The target is a protein annotated as an antibiotic biosynthesis monooxygenase, from an unclassified Shewanella; the sequence may be just one domain of it. The site spans a helical face, a neighbouring strand and the loop that follows.

Target sequence: MNKVTLTGYILVPEAELKAVIEALKVHSQLTKQEPGCLSFSVTQDASNPFKFYVSETFKNQQAFDHHQQRTSHSNWALVSKNVSRHYQFNSLIKD

Starting antibody Fv: VH: QVQLVQSGAEVKKPGSSVKVSCKASGGSILYFPISWVRQAPGQGLEWMGGIFLLEPHTNYAQKFQGRVTITADESTSTAYMELSSLRSEDTAVYYCARQALFDPNNTFWGQGTLVTVSS VL: DIQMTQSPSSLSASVGDRVTITCRASQSIFHDLNWYQQKPGKAPKLLIYAASKLQSGVPSRFSGSGSGTDFTLTISSLQPEDFATYYCQQDDLIKWTFGQGTKVEIK

Backbone model:
């Protein structure tokens, strides 16, 4: 089973920054509780407060699909609807 | 580059208060949390609390609750830490640190402010 | 509040030695643990974040491992500039908690 890695960044509209930060806290906690989540990091850029780097690793495609399904029905999906996403997906055969 | 410059060393009497300033240059304090950490002579690092201007509440370590007040002035890009009812054990170097939210790898530290409490 | 316990409190080592410092959290903190280096009279310097990720500009002889409650900082070949005090830190969005520190001294 190949690990699934998502990396990249999001851009948050200034007017929505506070709401997105609050929703990110909950989204992070829920993602870290998923058994197939091996690592999860969302970090604000040091210079651009509206840019957040994303790095996530899941045990396999099934774990990642479960994460996407849970996320699509969550408050995070609602709050982050205007966030632009700039992602790359990588499937890792070895750790 | 972000730089944090703290106010100078202070000598205080027991029972008084001290207010240490931390001015950020090269970056905003509105969108990034500011934390305060102290270190008594020969001792470890101790988090006191922090402020994030986008959230209405400051966070204080339980040990300092009731004695510490952390504020910030966006217009001057300056954070403040005030510690009241000073005791000799409050003698320490006080640091401010600015962190990108969720990202310790982009933490910037001030140079430290020595506060000496002596009778 | 979470307690962070480092071991050992101090150690003596020679240049070239492999040094291992451990940190235990009182409850699971996932991989949300950082390692700092501090030299006398200086502010702490971040070495490792997210348990195992090396901060930019930090030499590759430093590495971190662990998740959950048990974490390790390793210096593979100690250099003269590595004599310092090392702190683990739990990085909760709300609060920071530091371990008590491990002083690494020259033998």
């Amino acid at each position: 089973m190949n690990k699934v890695t998502l990396t990249g960044y999001i851009l948050v509209p200034e007017a929505e920054l506070k709401a997105v930060i609050e929703a990110l806290k909950v989204h992070s906690q829920l993602t870290k509780q998923e058994p197939g989540c091996l690592s999860f990091s969302v970090t604000q850029d040091a210079s651009n407060p509206f840019k957040f780097y994303v790095s996530e690793t899941f045990k396999n495609q099934q774990a990642f699909d479960h994460h996407q399904q849970r996320t699509s029905h969550s408050n995070w999906a609602l709050v982050s609807k205007n966030v632009s996403r700039h992602y790359q997906f990588n499937s890792l055969i070895k750790d | 580059q972000v730089q944090l410059v703290q106010s100078g060393a202070e000598v205080k009497k027991p029972g008084s208060s001290v207010k240490v300033s931390c001015k950020a240059s090269g970056g905003s304090i509105l969108y990034f949390p500011i934390s305060w950490v102290r270190q008594a002579p020969g001792q470890g690092l101790e988090w006191m609390g922090g402020i994030f201007l986008l959230e209405p509440h400051t966070n204080y370590a339980q040990k300092f609750q009731g004695r510490v007040t952390i504020t910030a002035d966006e217009s001057t890009s300056t954070a403040y830490m005030e510690l009241s009812s000073l005791r000799s054990e409050d003698t320490a170097v006080y640091y401010c640190a600015r962190q990108a939210l969720f990202d310790p790898n982009n933490t910037f530290w001030g140079q430290g402010t020595l506060v000496t409490v002596s009778s | 509040d979470i307690q962070m316990t480092q071991s050992p409190s101090s150690l003596s080592a020679s240049v070239g030695d492999r040094v291992t410092i451990t940190c235990r959290a009182s409850q699971s903190i996932f991989h949300d643990l950082n390692w700092y280096q501090q030299k006398p009279g200086k502010a702490p310097k971040l070495l490792i974040y997210a348990a195992s990720k090396l901060q930019s500009g930090v030499p590759s002889r430093f590495s971190g491992s662990g998740s959950g409650t048990d974490f390790t900082l390793t210096i593979s070949s100690l250099q003269p500039e590595d004599f310092a005090t090392y702190y683990c830190q739990q990085d909760d969005l709300i609060k920071w908690t530091f371990g008590q520190g491990t002083k690494v001294e020259i033998k």

All structures and outcomes here are computed, and none has been tested experimentally. Binder residues carry HC or LC for heavy or light chain, and unprefixed residues are the target's. Numbering is sequential along each chain. Each round modifies the parent, the best design so far, and is compared with it.

What does HC F102L do? HC Phe102, in CDR-H3, lies against Leu24, Lys25, Val42, Thr43 and Phe52, between helix and strand.

Result: The replacement is predicted to impair binding. No reliable pose emerges; leucine is also hydrophobic, but its branched shape may fit less well.

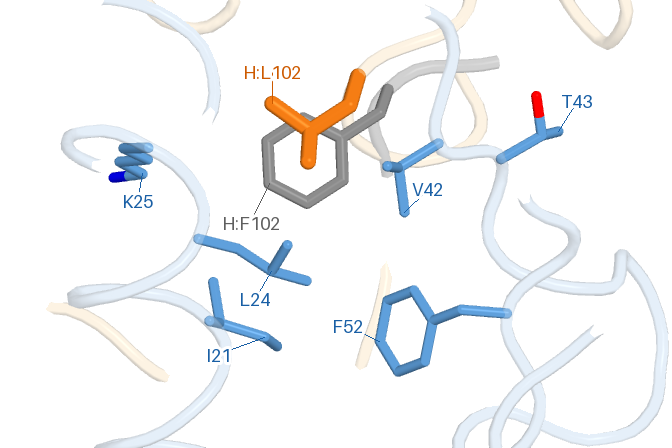
HC F102L near Leu24, Lys25, Val42 and Phe52, with the old side chain gray, the new one orange and target residues blue. Throughout, dashed lines are the polar contacts of just the one model drawn; the discussion ignores those that don't recur across predictions.

What about reversing a charge with HC D103K? HC Asp103 rests on Thr43.

Result: The prediction is about level, and the parent stays. Lysine keeps that contact and HC Phe108 gains one with Ala46, so charge seems to matter little here.

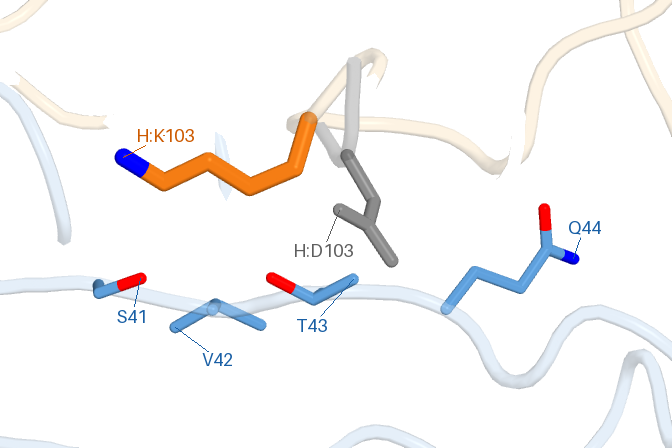
HC D103K beside Val42, Thr43 and Gln44.

How does HC E55K fare? HC Glu55, in CDR-H2, forms a salt bridge with Lys25 but sits near the like-charged Glu22.

Result: It comes out behind in the prediction, without a dependable pose. A positive charge could suit Glu22, but is probably repelled by Lys18 and Lys25.

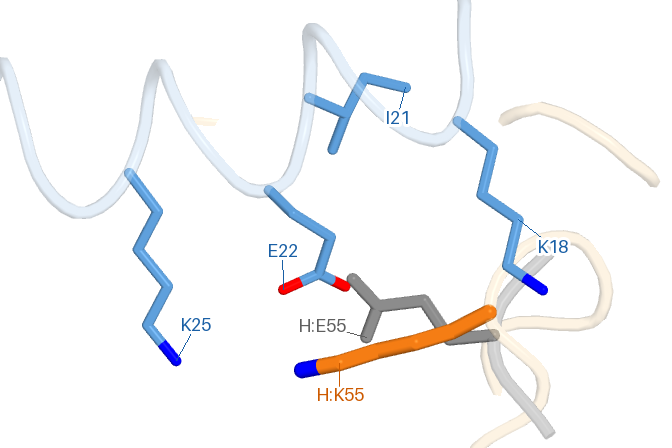
HC E55K with Lys18, Glu22 and Lys25.

What happens with HC R98I/L101Q and LC L93D? HC Arg98 hydrogen-bonds to the Ala46 backbone. HC Leu101 touches Ile21 and Gln44 and bonds to the latter through its backbone, while LC Leu93 leans on Lys25.

Result: The set is predicted to impair binding, and its placement is uncertain. Losing the arginine's bond or making nonpolar contacts polar could each be responsible.

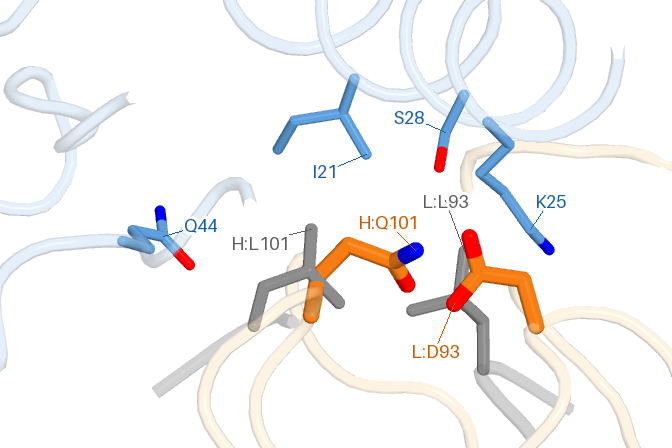
HC L101Q and LC L93D near Ile21, Lys25 and Gln44.

What does an added hydroxyl do in HC F32Y? HC Phe32, in CDR-H1, sits against Gln44, Ala46 and Pro49.

Result: This comes out ahead in the prediction and becomes the parent. Tyrosine keeps those contacts and hydrogen-bonds to the backbone of Asp45 and Ala46, although HC Phe102 loses Lys25 and Phe52. The hydroxyl probably satisfies exposed backbone groups in the loop.

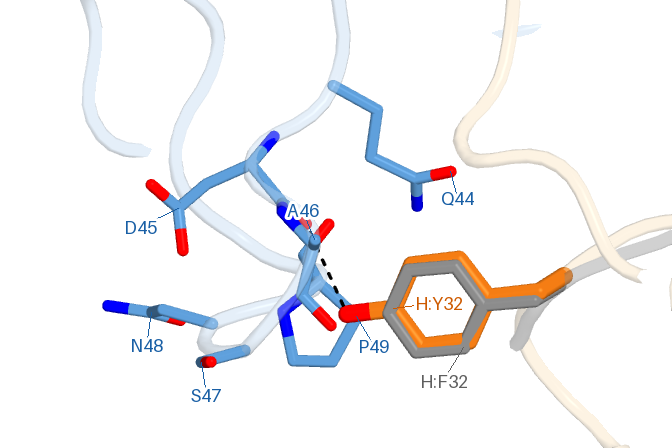
HC F32Y beside Gln44, Asp45, Ala46 and Pro49.

How do HC E55D and LC D32T/L93Y work together? HC Glu55 pairs with Lys25, LC Asp32 pairs with Lys32, and LC Leu93 touches Lys25.

Result: Predicted binding hardly moves, so the parent stays. Both salt bridges vanish, HC Asp55 only grazes Lys18, and LC Phe30 and LC His31 lose their strand contacts. LC Tyr93 covers Ile21 and Lys25, which may compensate.

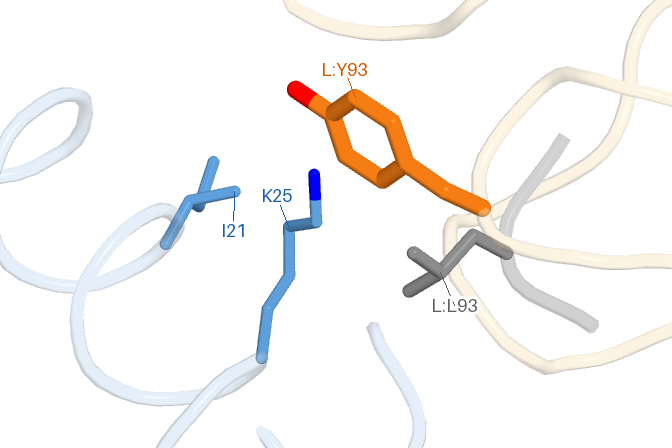
LC L93Y with Ile21 and Lys25.

What follows from HC Y31F/F108L? HC Tyr31 hydrogen-bonds to Glu14, contacts Leu17, Pro49 and Phe50, and bonds through its backbone to Gln44. HC Phe108 brushes Ala46.

Result: The pair falls behind in the prediction. HC Phe31 keeps everything except the Glu14 bond, and HC Leu108 has no lasting contact. The missing hydroxyl is a plausible cause, but is not isolated.

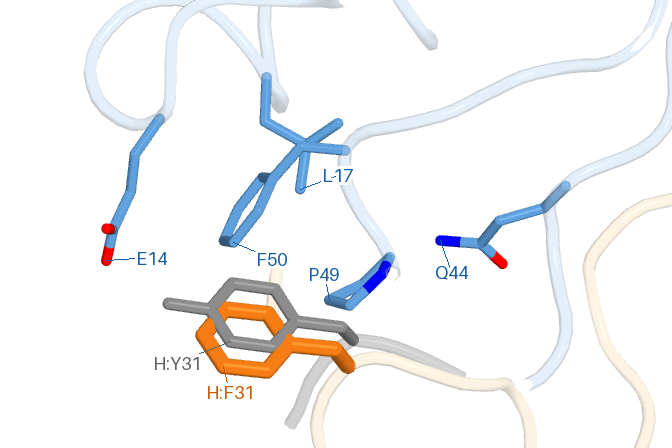
HC Y31F among Glu14, Leu17, Pro49 and Phe50.

What about HC Y32F/F102I with LC H31D? HC Tyr32 bonds to the loop backbone, and HC Phe102 touches Val42 and Thr43. LC His31 meets Ser39 and bonds to the Phe40 backbone.

Result: The variant comes out far behind in the prediction, with no trustworthy pose. Giving up the helpful hydroxyl probably contributes; the other replacements' shares are unknown.

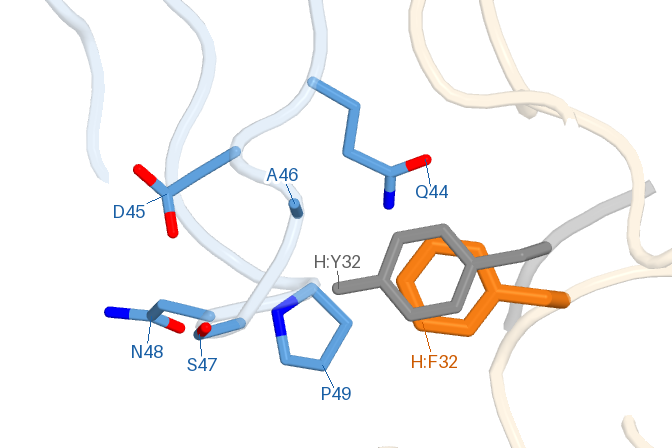
HC Y32F beside Asp45, Ala46 and Pro49.

How does HC Y31F/Y32K compare? These tyrosines flank Pro49, with HC Tyr31 bonding to Glu14 and HC Tyr32 to the backbone of Asp45 and Ala46.

Result: It is predicted to impair binding severely, and no pose is secure. Both hydroxyls go, and flexible lysine probably cannot reproduce a flat ring's fit against the loop.

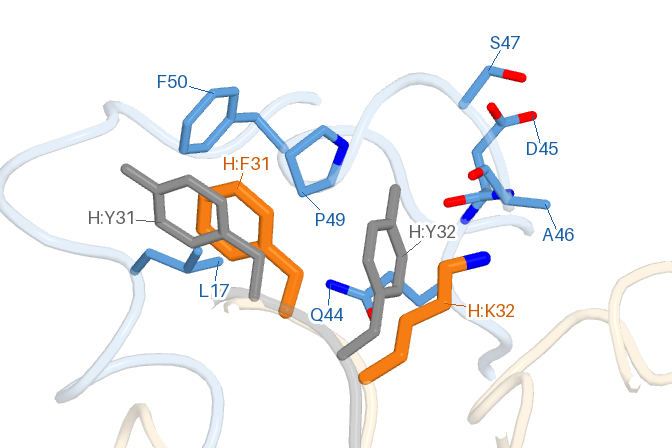
HC Y31F/Y32K, superimposed on the parent's pose, near Leu17, Gln44, Ala46 and Pro49.

What does HC E55F/L101I bring? HC Glu55 lies between Glu22 and Lys25, and HC Leu101 contacts Ile21 and Gln44.

Result: The pair is predicted to improve binding and is carried forward. HC Phe55 lies on Lys18 and Glu22 and bonds to Lys18 through its backbone, while HC Ile101 holds Gln44 but leaves Ile21. HC Leu54 gains Lys18 and LC Asp92 pairs with Lys25, as LC His31 and LC Leu93 lose their contacts. A neutral ring may suit this mixed-charge helix by covering the side chains' carbon stems, though the credit cannot be divided.

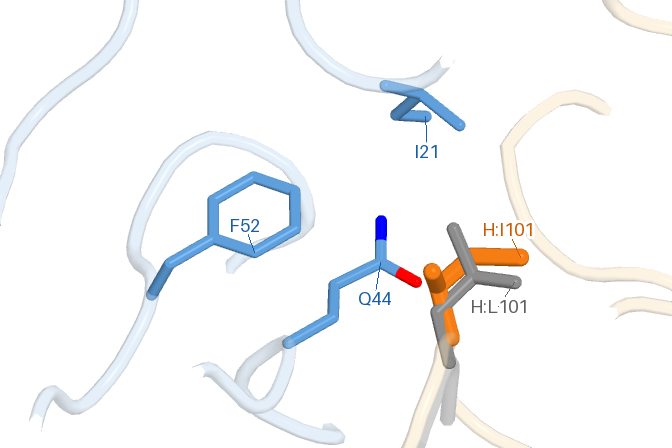
HC L101I with Ile21, Gln44 and Phe52.

What does a small polar residue do in HC F102T? HC Phe102 now contacts Lys25, Val42 and Thr43.

Result: Threonine comes out behind in the prediction. It bonds to the Val42 backbone and LC His31 regains the strand, but the ring's packing goes, along with a bond from HC Ile101 to Gln44 and the LC Asp92 salt bridge. The new contacts apparently do not repay these losses.

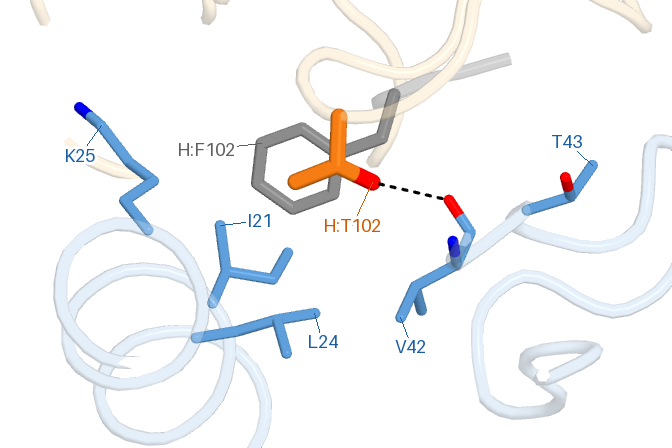
HC F102T near Lys25, Val42 and Thr43.

What about LC K53R? LC Lys53, in CDR-L2, makes no persistent target contact.

Result: Predicted binding is essentially unchanged, and the parent stays. Arginine keeps the charge and only skims Ser39, presumably too little to matter.

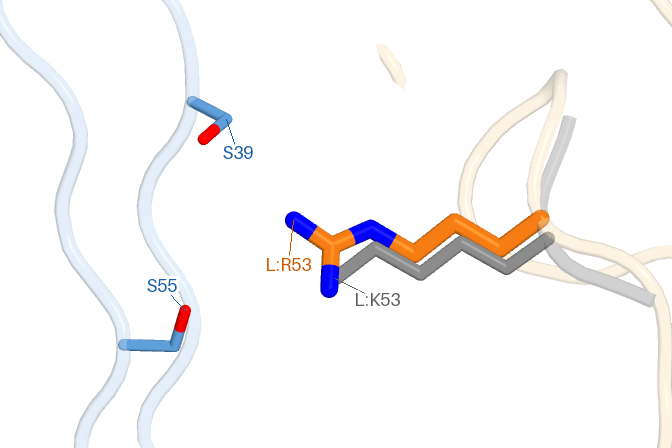
LC K53R near Ser39 and Ser55.

How do HC F102T and LC K53R behave in combination? HC Phe102 still touches Lys25, Val42 and Thr43, and LC Lys53 remains unengaged.

Result: Together they fall far behind in the prediction. HC Thr102 again bonds to the Val42 backbone, LC Arg53 bonds to Ser55, and LC His31 returns to the strand. Lost ring packing probably contributes, but the contacts do not explain the larger drop.

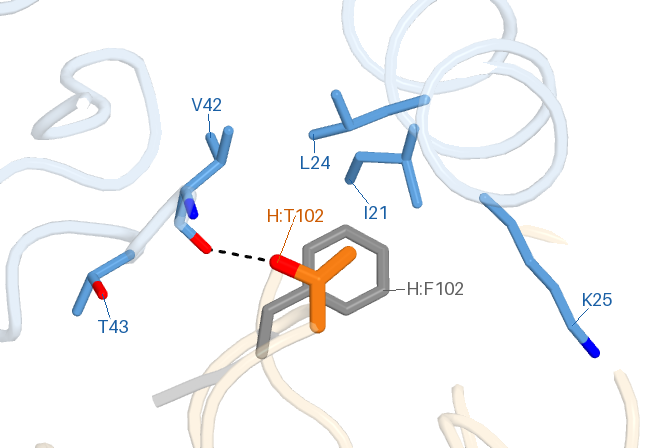
HC F102T with Leu24, Lys25, Val42 and Thr43.

What happens with HC H57K/N105G and LC K53R? None of the old residues touches the target consistently.

Result: The set comes out ahead in the prediction and becomes the parent. LC Arg53 hydrogen-bonds to Ser41 and HC Tyr31 packs against Glu14, while LC Phe30 and LC Asp32 release Lys32. HC Lys57 and HC Gly105 make no stable contact. Since arginine alone changed little, they may act indirectly, perhaps through loop shape.

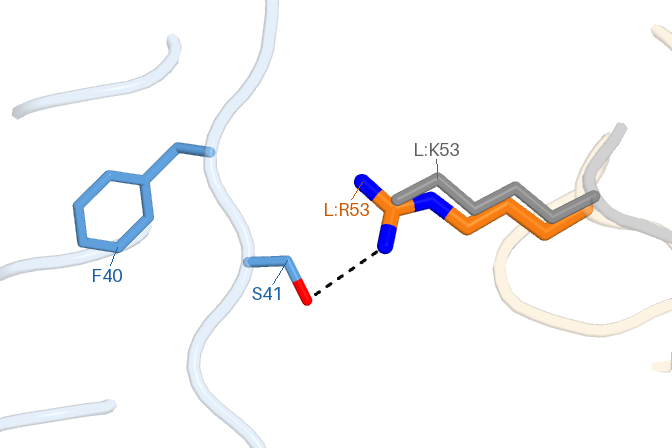
LC K53R near Phe40 and Ser41, with the old binder superimposed on the new pose.

How does HC F102T fare in this parent? Here HC Phe102 rests on Leu24 and Lys25.

Result: It is predicted to impair binding greatly. Threonine touches Leu24 and bonds to the Val42 backbone, and new contacts include HC Asp103 with Ser41 and LC Asp32 with Lys32. However, HC Ile101 loses its backbone-to-backbone bond with Gln44, suggesting that threonine unsettles CDR-H3 against the strand.

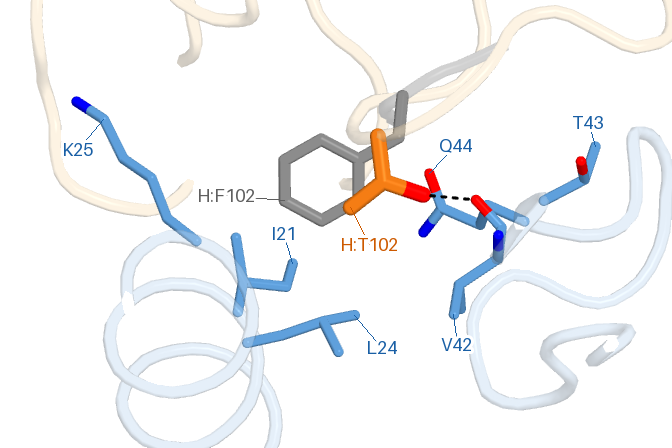
HC F102T among Leu24, Lys25, Val42 and Gln44.

What would HC F102P do? It exchanges the aromatic ring on Leu24 and Lys25 for one that constrains the backbone.

Result: The prediction is roughly a tie, and phenylalanine stays. Proline contacts Leu24, Val42 and Phe52, while HC Asp103 trades Thr43 for bonds to the Val42 backbone and a salt bridge with Lys32. The CDR-H1 tyrosines lose some packing. Aromaticity thus seems dispensable if nonpolar contact comes with a suitable loop shape.

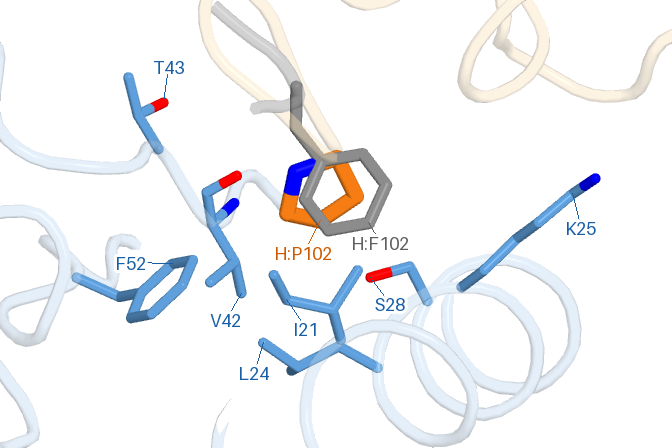
HC F102P with Leu24, Val42 and Phe52.

What comes of HC F52Q/F55S and LC F30L? HC Phe52 covers Ile21, HC Phe55 lies on Lys18 and Glu22, and LC Phe30 lightly touches Gln29 and Gln33.

Result: The variant lands far behind in the prediction and cannot be placed reliably. Smaller or polar side chains probably cover the helical face poorly, though no single replacement can be blamed.

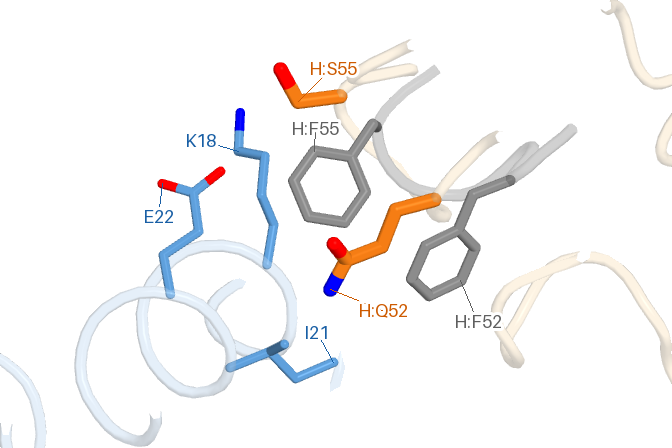
HC F52Q/F55S near Lys18, Ile21 and Glu22.

What about HC I34V with LC H31D? Neither HC Ile34 nor LC His31 holds a regular target contact in this parent.

Result: The pair is predicted to improve binding and is kept. LC Asp31 forms a salt bridge with Lys32, and LC Phe30 settles against Lys32 and Gln33. Charge pairing is a likely reason, though HC Val34, still without contact, may help indirectly. LC H31D appeared earlier in a losing set, so a group's outcome need not describe each member.

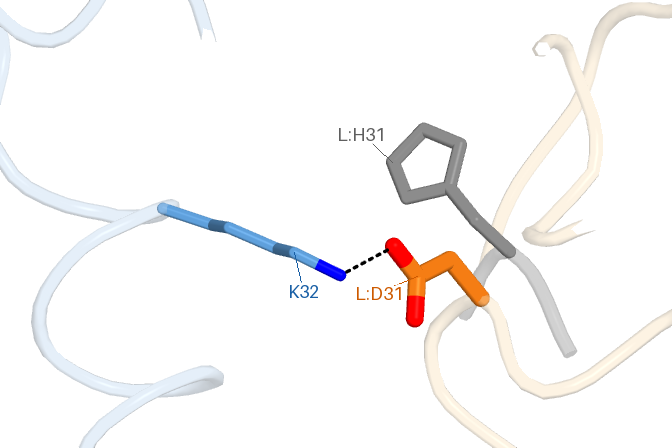
LC H31D with Lys32.

That variant is the best overall, far ahead of the start in the prediction and with a confidently modelled interface. It carries HC F32Y/I34V/E55F/H57K/L101I/N105G and LC H31D/K53R.

Final sequence: VH: QVQLVQSGAEVKKPGSSVKVSCKASGGSILYYPVSWVRQAPGQGLEWMGGIFLLFPKTNYAQKFQGRVTITADESTSTAYMELSSLRSEDTAVYYCARQAIFDPGNTFWGQGTLVTVSS VL: DIQMTQSPSSLSASVGDRVTITCRASQSIFDDLNWYQQKPGKAPKLLIYAASRLQSGVPSRFSGSGSGTDFTLTISSLQPEDFATYYCQQDDLIKWTFGQGTKVEIK

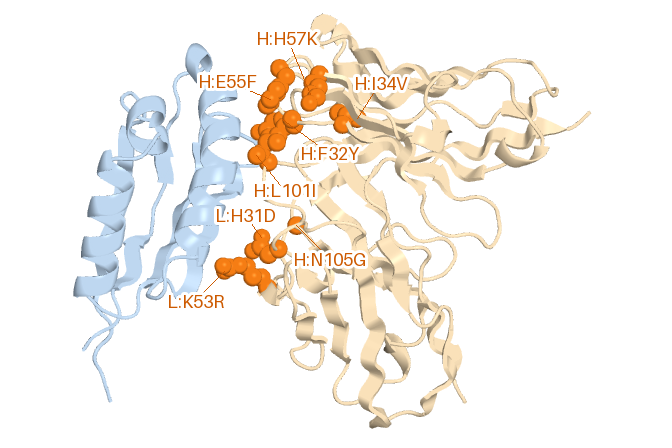
The whole final complex, with the target pale blue, the binder pale orange and side chains that differ from the start as orange spheres.

So what does this target want? The predictions favor tyrosines at HC 31 and HC 32, whose rings flank Pro49 while their hydroxyls reach Glu14 and the loop backbone; the evidence is cleanest for HC Tyr32. They favor hydrophobic cover of the helix from HC Phe52, HC Leu54 and HC Phe55. In CDR-H3, the modelled interface uses HC Arg98 to reach the Ala46 backbone, nonpolar HC Ile101 with its backbone bonded to Gln44, and phenylalanine or proline at HC 102.

In the final model, LC Asp31 pairs with Lys32, LC Asp32 and LC Asp92 pair with Lys25, and LC Arg53 bonds to the Phe40 backbone, so acids appear to suit the target's lysines. The predictions argue against lysine at HC 55 and threonine or leucine at HC 102, and, from combined replacements, against stripping the aromatic rings from CDR-H1 or CDR-H2.